# Nanobody variants against a Staphylococcus gallinarum ribosomal protein

The target is a ribosomal protein from Staphylococcus gallinarum.

Target sequence: MNKDQIINFLGLAMRAGKVKTGESVILNDLKKNKLKFVIVASDASENTTKVIKNKCDSNRVPMRIFASRVELGQALGKSERVNIGIYRSRFC

Starting nanobody, with residues numbered sequentially: QVQLQESGGGLVQAGGSLRLSCAASGSILGILFQDWDRQAPGKQRELVATITVDGNTNYADSVKGRFTISRDNAKNTVYLQMNSLKPEDTAVYYCNAMIFERGGDVDHYWGQGTQVTVSS

Here is the predicted structure of the unmutated complex.
Amino acid sequence: MNKDQIINFLGLAMRAGKVKTGESVILNDLKKNKLKFVIVASDASENTTKVIKNKCDSNRVPMRIFASRVELGQALGKSERVNIGIYRSRFC
Amino acid sequence: QVQLQESGGGLVQAGGSLRLSCAASGSILGILFQDWDRQAPGKQRELVATITVDGNTNYADSVKGRFTISRDNAKNTVYLQMNSLKPEDTAVYYCNAMIFERGGDVDHYWGQGTQVTVSS
Repeated sequence: MNKDQIINFLGLAMRAGKVKTGESVILNDLKKNKLKFVIVASDASENTTKVIKNKCDSNRVPMRIFASRVELGQALGKSERVNIGIYRSRFC
Repeated sequence: QVQLQESGGGLVQAGGSLRLSCAASGSILGILFQDWDRQAPGKQRELVATITVDGNTNYADSVKGRFTISRDNAKNTVYLQMNSLKPEDTAVYYCNAMIFERGGDVDHYWGQGTQVTVSS
């Protein structure tokens, strides 16, 4: 298993409606307990990373740094993205 | 469904070594990351070591130079080699992983934990 395989799986998860991106969406949905995991790009700004980490910590949602903003955007079929939220399967 | 099973815990004298294993089983399409956390009695759970899919590792300051995380992709197993153990390393050690499953699901799994006890 390598980085390219994970990038492909994120694309699959996006097409299946199981992930979203966008700081405002993710911060809001963290408060609503909709997320089970958050990915932040390795080249996200320190401020962005800190804001998301603090929100994840306060809502007890794990956060991990993975890939670049370009790679995350490519995974989702979008322009550069600094964050991905992974949703609990029961939220529809 | 996916299960994580830790093994390799036990009682060891200070200065000794242990190797923990965490085997992942079930319908696994891929593993995003794997971690080891620990929780001592009366304390909050803390991250000990993490390994990303590209093999990059990070460690808590309290274990740097003594603990090594590694992964066998063919076996879906992650290891924690713990050297120069100290009484303060006594804790329940948990593995966890973010795993891609069939149907495009992505889930975070925790093992049940394995006890490590370091005697002085």

All structures and binding outcomes described here are computational predictions, and none comes from an experiment.

## L29V, I31L and D35V

Combining the binder's CDR1 mutations L29V, I31L and D35V is predicted to weaken binding sharply. In the starting design, L29 rests against target F9, I31 meets target M1, and D35 forms a salt bridge with target R64. The variant cannot be placed reliably on the target. Valine cannot pair with arginine, which may contribute, but the three effects are inseparable.

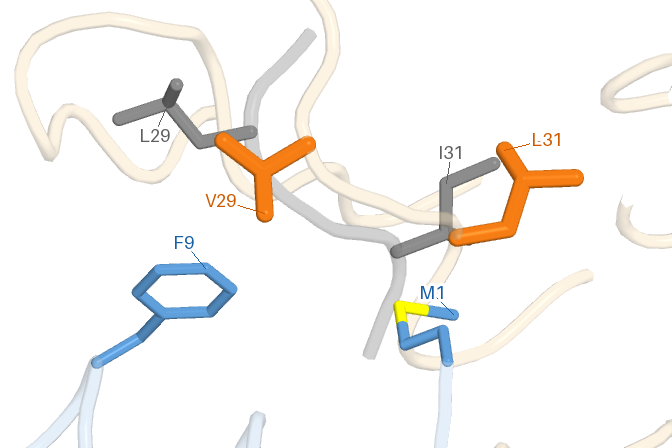
L29V and I31L near target M1 and F9, overlaid on the earlier design's pose, with old side chains gray, new ones orange and target residues blue. In every panel, a dashed line is a polar contact in that particular model; some don't hold up in repeat predictions, and the text doesn't count them.

## D54Q, G104E and D105Q

With D54Q in CDR2 and G104E and D105Q in CDR3, the variant ranks far lower. The two aspartates originally form salt bridges with target K3 and K18, while G104 skims target L12, A13 and K18. No dependable pose emerges. Losing both charge pairs while placing glutamate beside a partly nonpolar surface is a possible cause.

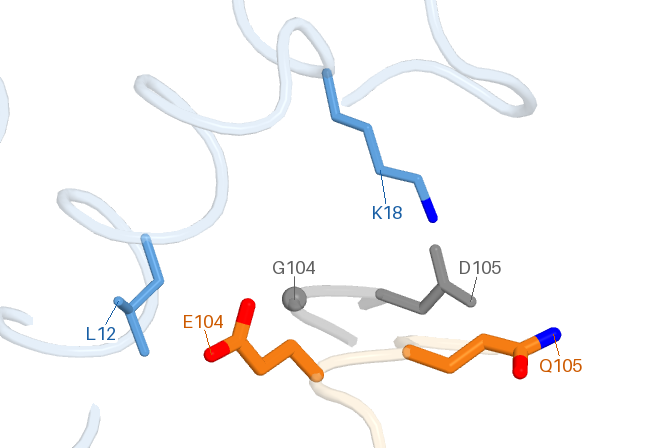
G104E and D105Q beside target L12 and K18.

## D35Q, V53M and M98Y

D35Q, V53M and M98Y together leave the ranking essentially unchanged. Binder Q35 replaces the salt bridge to target R64 with a hydrogen bond, suggesting that a neutral polar partner can serve. In CDR2, M53 keeps target M1 and I6 but loses N2, K3 and F66, the last now contacted by binder D54. In CDR3, Y98 gives up target F37 and only grazes K36 and P62. The starting design is retained.

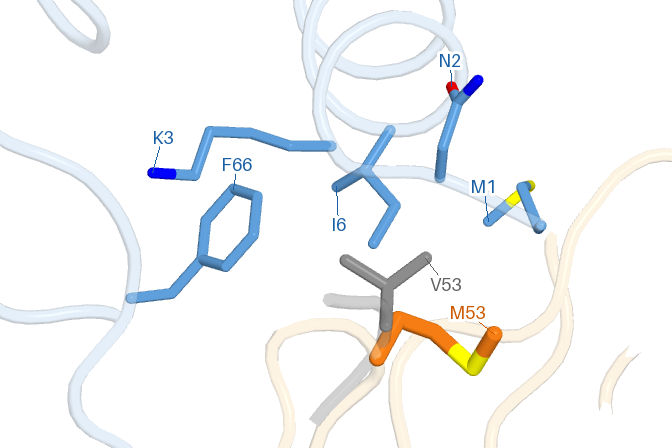
V53M with target M1, N2, K3, I6 and F66.

## I31V and F33N

The CDR1 pair I31V and F33N is predicted to diminish binding greatly. Binder I31 originally touches target M1, and F33 lies against target F37 and R64. The new complex is too uncertain to interpret, although a small, polar asparagine is probably a poor substitute for a ring covering these strand residues.

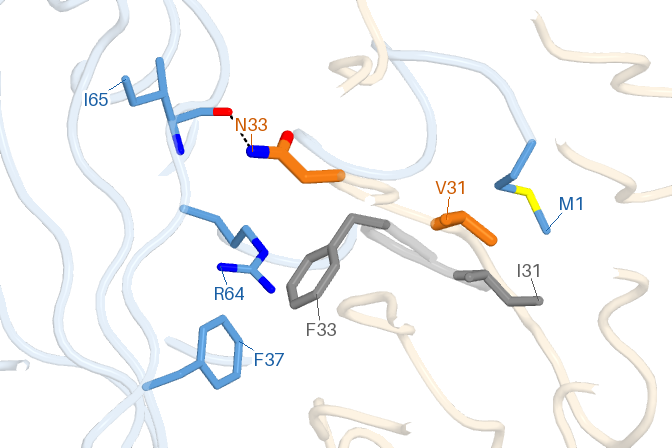
F33N and I31V near target M1, F37, R64 and I65.

## N96R, F100Y and D107N

Introducing N96R, F100Y and D107N into CDR3 makes the design rank much lower, with no credible pose. Chemistry suggests a liability for each. Arginine adds positive charge where N96 approaches target R64. Tyrosine brings a hydroxyl to the hydrophobic patch of target I6, F9 and L10, and asparagine removes the salt bridge to target K36.

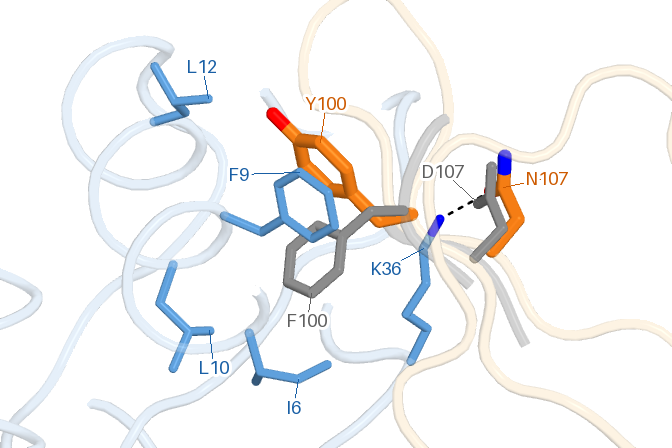
F100Y and D107N with target I6, F9, L10, L12 and K36.

## G30L, F33P and D54I

A variant carrying G30L, F33P and D54I also ranks far below the starting design. It adds bulk where G30 brushes target M1 and F9, removes the ring against target F37 and R64, and eliminates the charge pair with target K3. Its position on the target is unresolved. Replacing glycine and introducing proline could also distort CDR1.

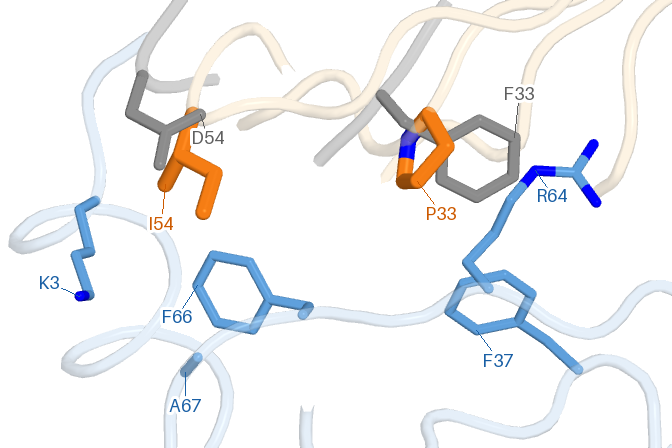
F33P and D54I near target K3, F37, R64, F66 and A67.

## I31V, F100W and G104W

I31V, F100W and G104W produce no appreciable change in predicted binding. Binder W104 spreads across target F9, L12, A13, A16 and K18, while W100 keeps F9 and trades I6 and L10 for M1. However, V31 draws back from target M1, binder L29 and L32 lose hydrophobic contacts, and D105 loses its salt bridge to target K18. Gains and losses may cancel, and the mutations are not kept. Tolerance of I31V here points toward F33N as the likelier problem in their earlier pairing.

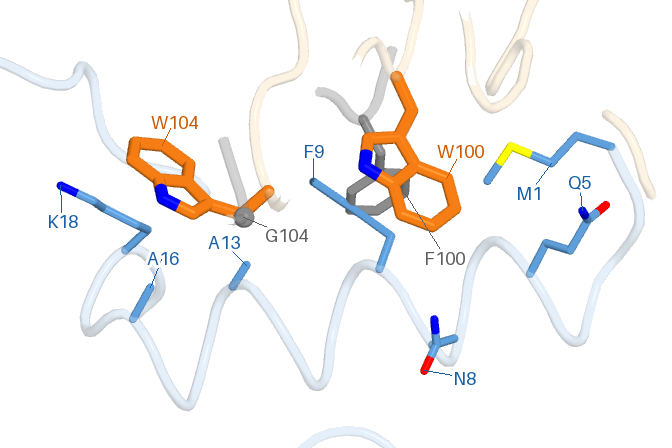
G104W and F100W among target M1, Q5, N8, F9, A13, A16 and K18.

## L32I, T50I and D107N

The combination of L32I, T50I and D107N ranks lower. Beforehand, L32 in CDR1 contacts target I6 and I39, T50 in CDR2 sits at the edge of target R64, and D107 pairs with target K36. No trustworthy pose is available for comparison. This second setback involving D107N suggests, without proving, that the negative charge is useful.

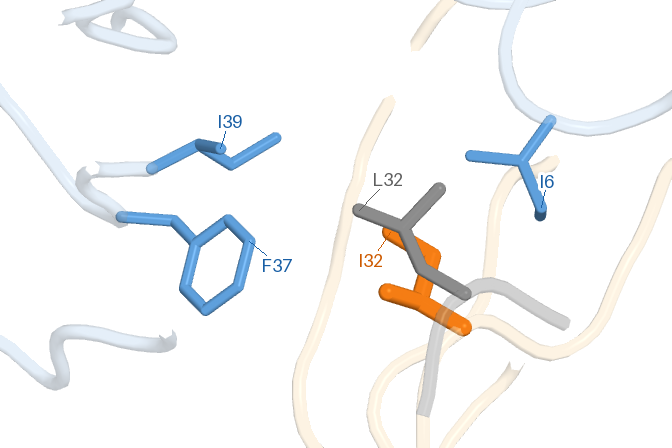
L32I beside target I6, F37 and I39.

## M98L and H108G

The CDR3 mutations M98L and H108G are predicted to strengthen binding, and this variant becomes the best design so far. Binder L98 keeps target F37 and adds I86, so a branched side chain may fit this hydrophobic strand surface better. Position 108 exchanges a marginal contact with target P62 for one with K36.

Elsewhere, binder F33 reaches target I39 as L32 leaves it, and framework D37 gains a salt bridge to target R64. Binder D54 loses its bridge to target K3, which therefore appears dispensable.

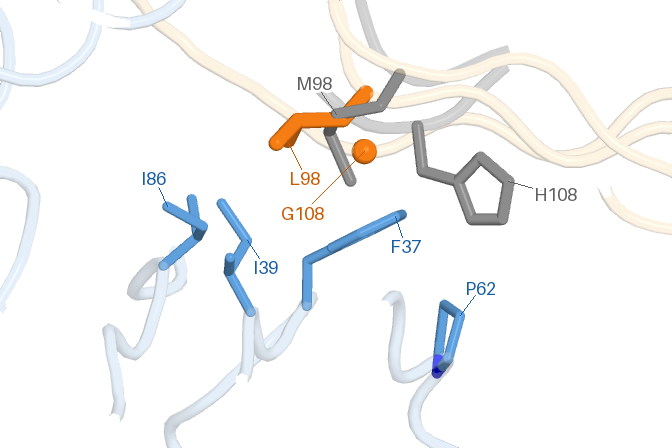
M98L and H108G with target F37, I39, P62 and I86.

## L32I and D105M

Adding L32I and D105M to the best design so far is predicted to weaken binding markedly. The mutations reshape the side chain against target I6 and remove the salt bridge to target K18. With no reliable pose, it is unclear whether one mutation or the pairing is responsible.

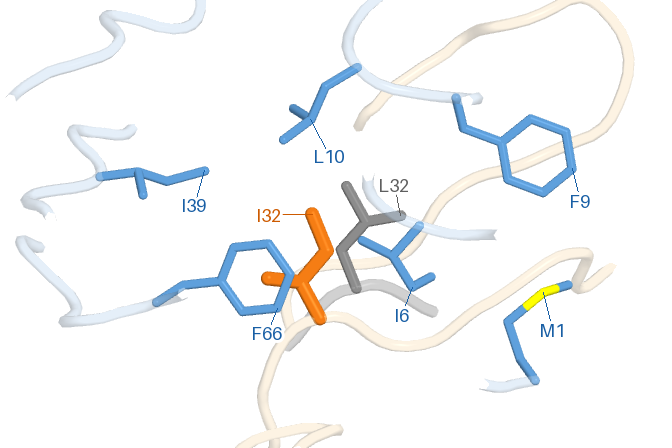
L32I with target M1, I6, F9, L10, I39 and F66.

## F33I, N96G and F100Y

F33I, N96G and F100Y yield a far lower rank and no well-defined complex. In the best design so far, F33 spans target F37, I39, R64 and F66. Binder N96 contacts target P62 and hydrogen-bonds to R64, while F100 meets target F9. Isoleucine may be too small to cover the ring's footprint, and glycine has no side chain to reach its neighbours.

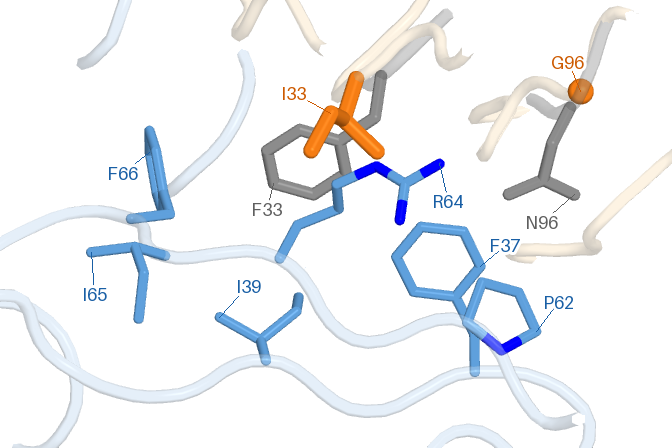
F33I and N96G, overlaid on the earlier design's pose, near target F37, I39, P62, R64, I65 and F66.

## A97V and L98P

Predicted binding is greatly diminished by A97V and L98P at the base of CDR3. Binder A97 has only a glancing contact with target F37, whereas L98 sits against F37 and I86. The variant has no convincing placement. Proline could both sacrifice those contacts and disrupt the backbone leading into the loop.

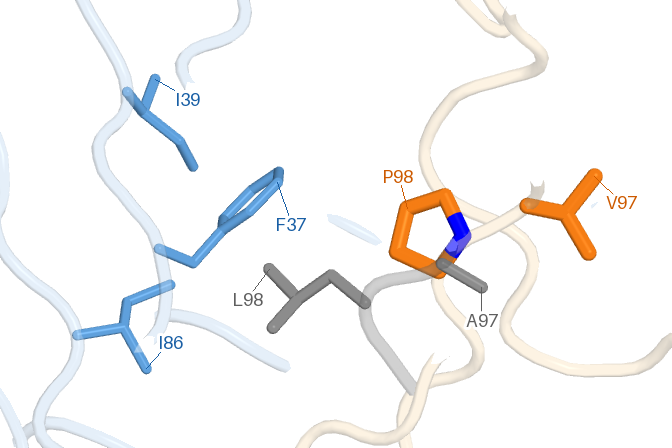
L98P and A97V beside target F37, I39 and I86.

## E101L and D105M

Pairing E101L with D105M in CDR3 is predicted to boost binding, and both are carried forward. Position 101 makes no consistent target contact before or after, and M105 gives up the salt bridge to target K18 without a stable replacement. Binder G108 gains a backbone hydrogen bond to target K36, but the contacts explain little else. The contrast with the L32I and D105M pairing shows that this methionine's effect depends on its context.

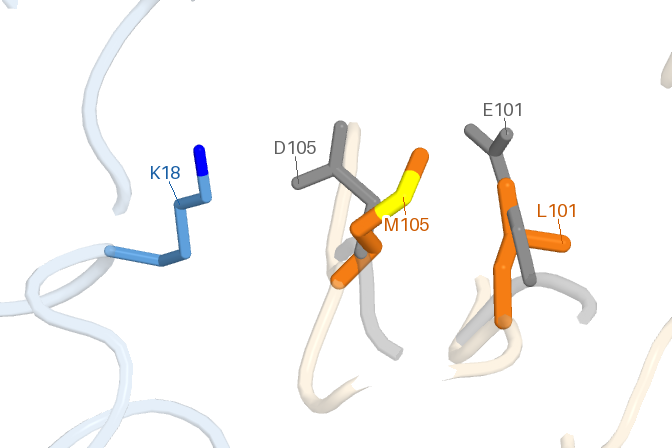
D105M and E101L with target K18.

## L32I, F100V and R102A

With L32I, F100V and R102A, the variant ranks far higher and becomes the best design so far. Binder I32 keeps target I6 but releases F66. V100 retains target F9 and exchanges I6 and L10 for M1, while position 102 has no persistent contact in either form.

Binder M105 now reaches target A13 and A16, and V106 reaches F9, although V53 loses target M1 and N2 and F33 loses target I65. The smaller valine may let CDR3 settle along the helix, but no mutation is tested alone. Notably, L32I appears earlier in two lower-ranking variants.

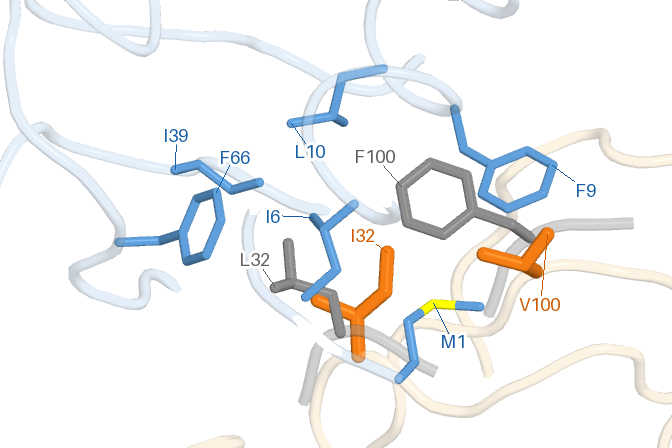
F100V and L32I among target M1, I6, F9, L10, I39 and F66.

## D35S and T50K

D35S together with T50K ranks far lower, and the pose becomes uncertain. Both positions face target R64, D35 through a salt bridge and T50 through close contact. Serine may be too short to hydrogen-bond as glutamine does at position 35, and lysine probably repels the arginine.

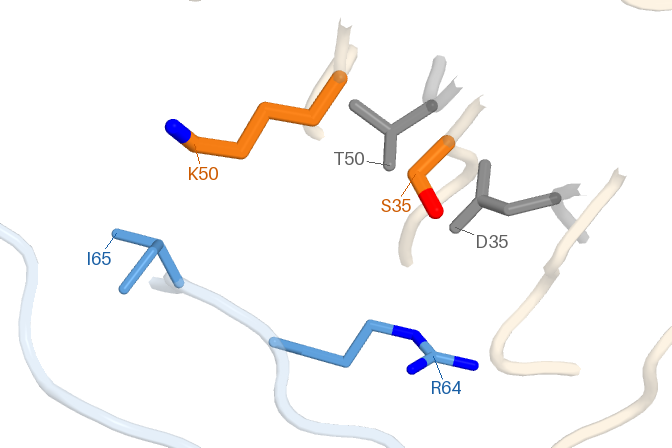
D35S and T50K near target R64 and I65.

## I32F and V100F

Installing two rings through I32F and V100F is predicted to weaken binding substantially. Binder F32 adds target I39 and F66 to its I6 contact, and F100 adds I6 to M1 and F9. However, the pose shifts. Binder T50 gains a hydrogen bond to target R64, but D37 loses its salt bridge there, and N96 loses both R64 and P62. The combined bulk may push the binder out of register, outweighing the extra hydrophobic contacts.

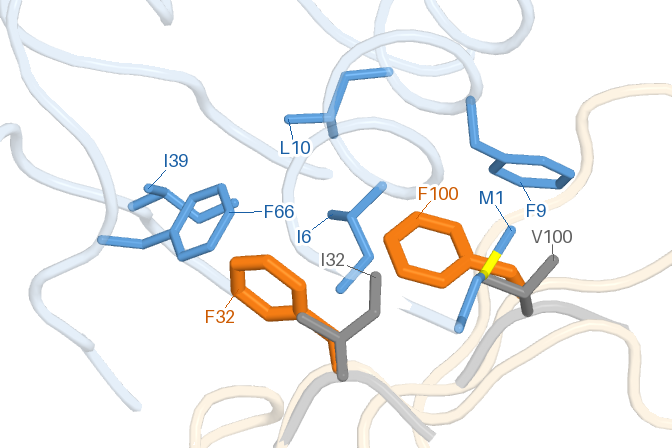
I32F and V100F with target M1, I6, F9, L10, I39 and F66.

## The final design and the target's preferences

The best design overall carries L32I, M98L, F100V, E101L, R102A, D105M and H108G. It ranks far higher than the starting design, and its interface is predicted with confidence.

Final sequence: QVQLQESGGGLVQAGGSLRLSCAASGSILGIIFQDWDRQAPGKQRELVATITVDGNTNYADSVKGRFTISRDNAKNTVYLQMNSLKPEDTAVYYCNALIVLAGGMVDGYWGQGTQVTVSS

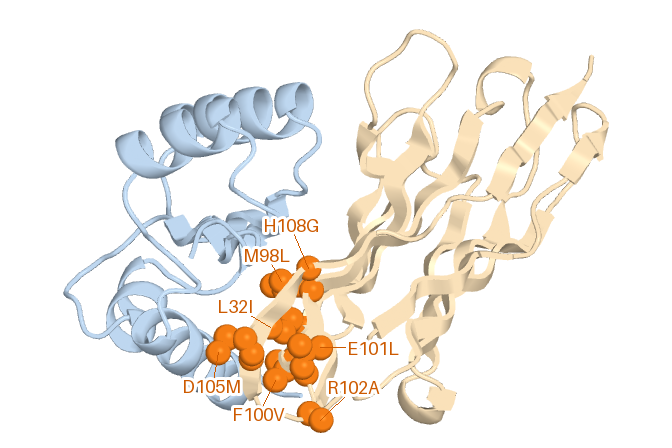
The whole final complex, with the target pale blue, the binder pale orange and side chains that differ from the start as orange spheres.

The predictions favor hydrophobic coverage of two target surfaces. On the strands, binder F33 supplies an aromatic ring across target F37, I39, R64 and F66, and L98 supplies a branched side chain against F37 and I86. Target I6, F9, A13 and A16 on the helix are covered by aliphatic residues: binder L29, I32, V53, V100, M105 and V106.

Basic target residues call for acidic or hydrogen-bonding partners. Binder D35, D37 and N96 engage target R64, while D107 bridges target K18 and K36. Framework W110 joins N96 against target P62. Salt bridges from binder positions 54 and 105 appear unnecessary.

The predictions disfavor replacing binder F33 or D107, valine or serine at 35, proline at 98, tyrosine at 100, paired phenylalanines at 32 and 100, and positive charge near target R64. Because every variant combines mutations, these preferences are inferences that may change with the surrounding sequence.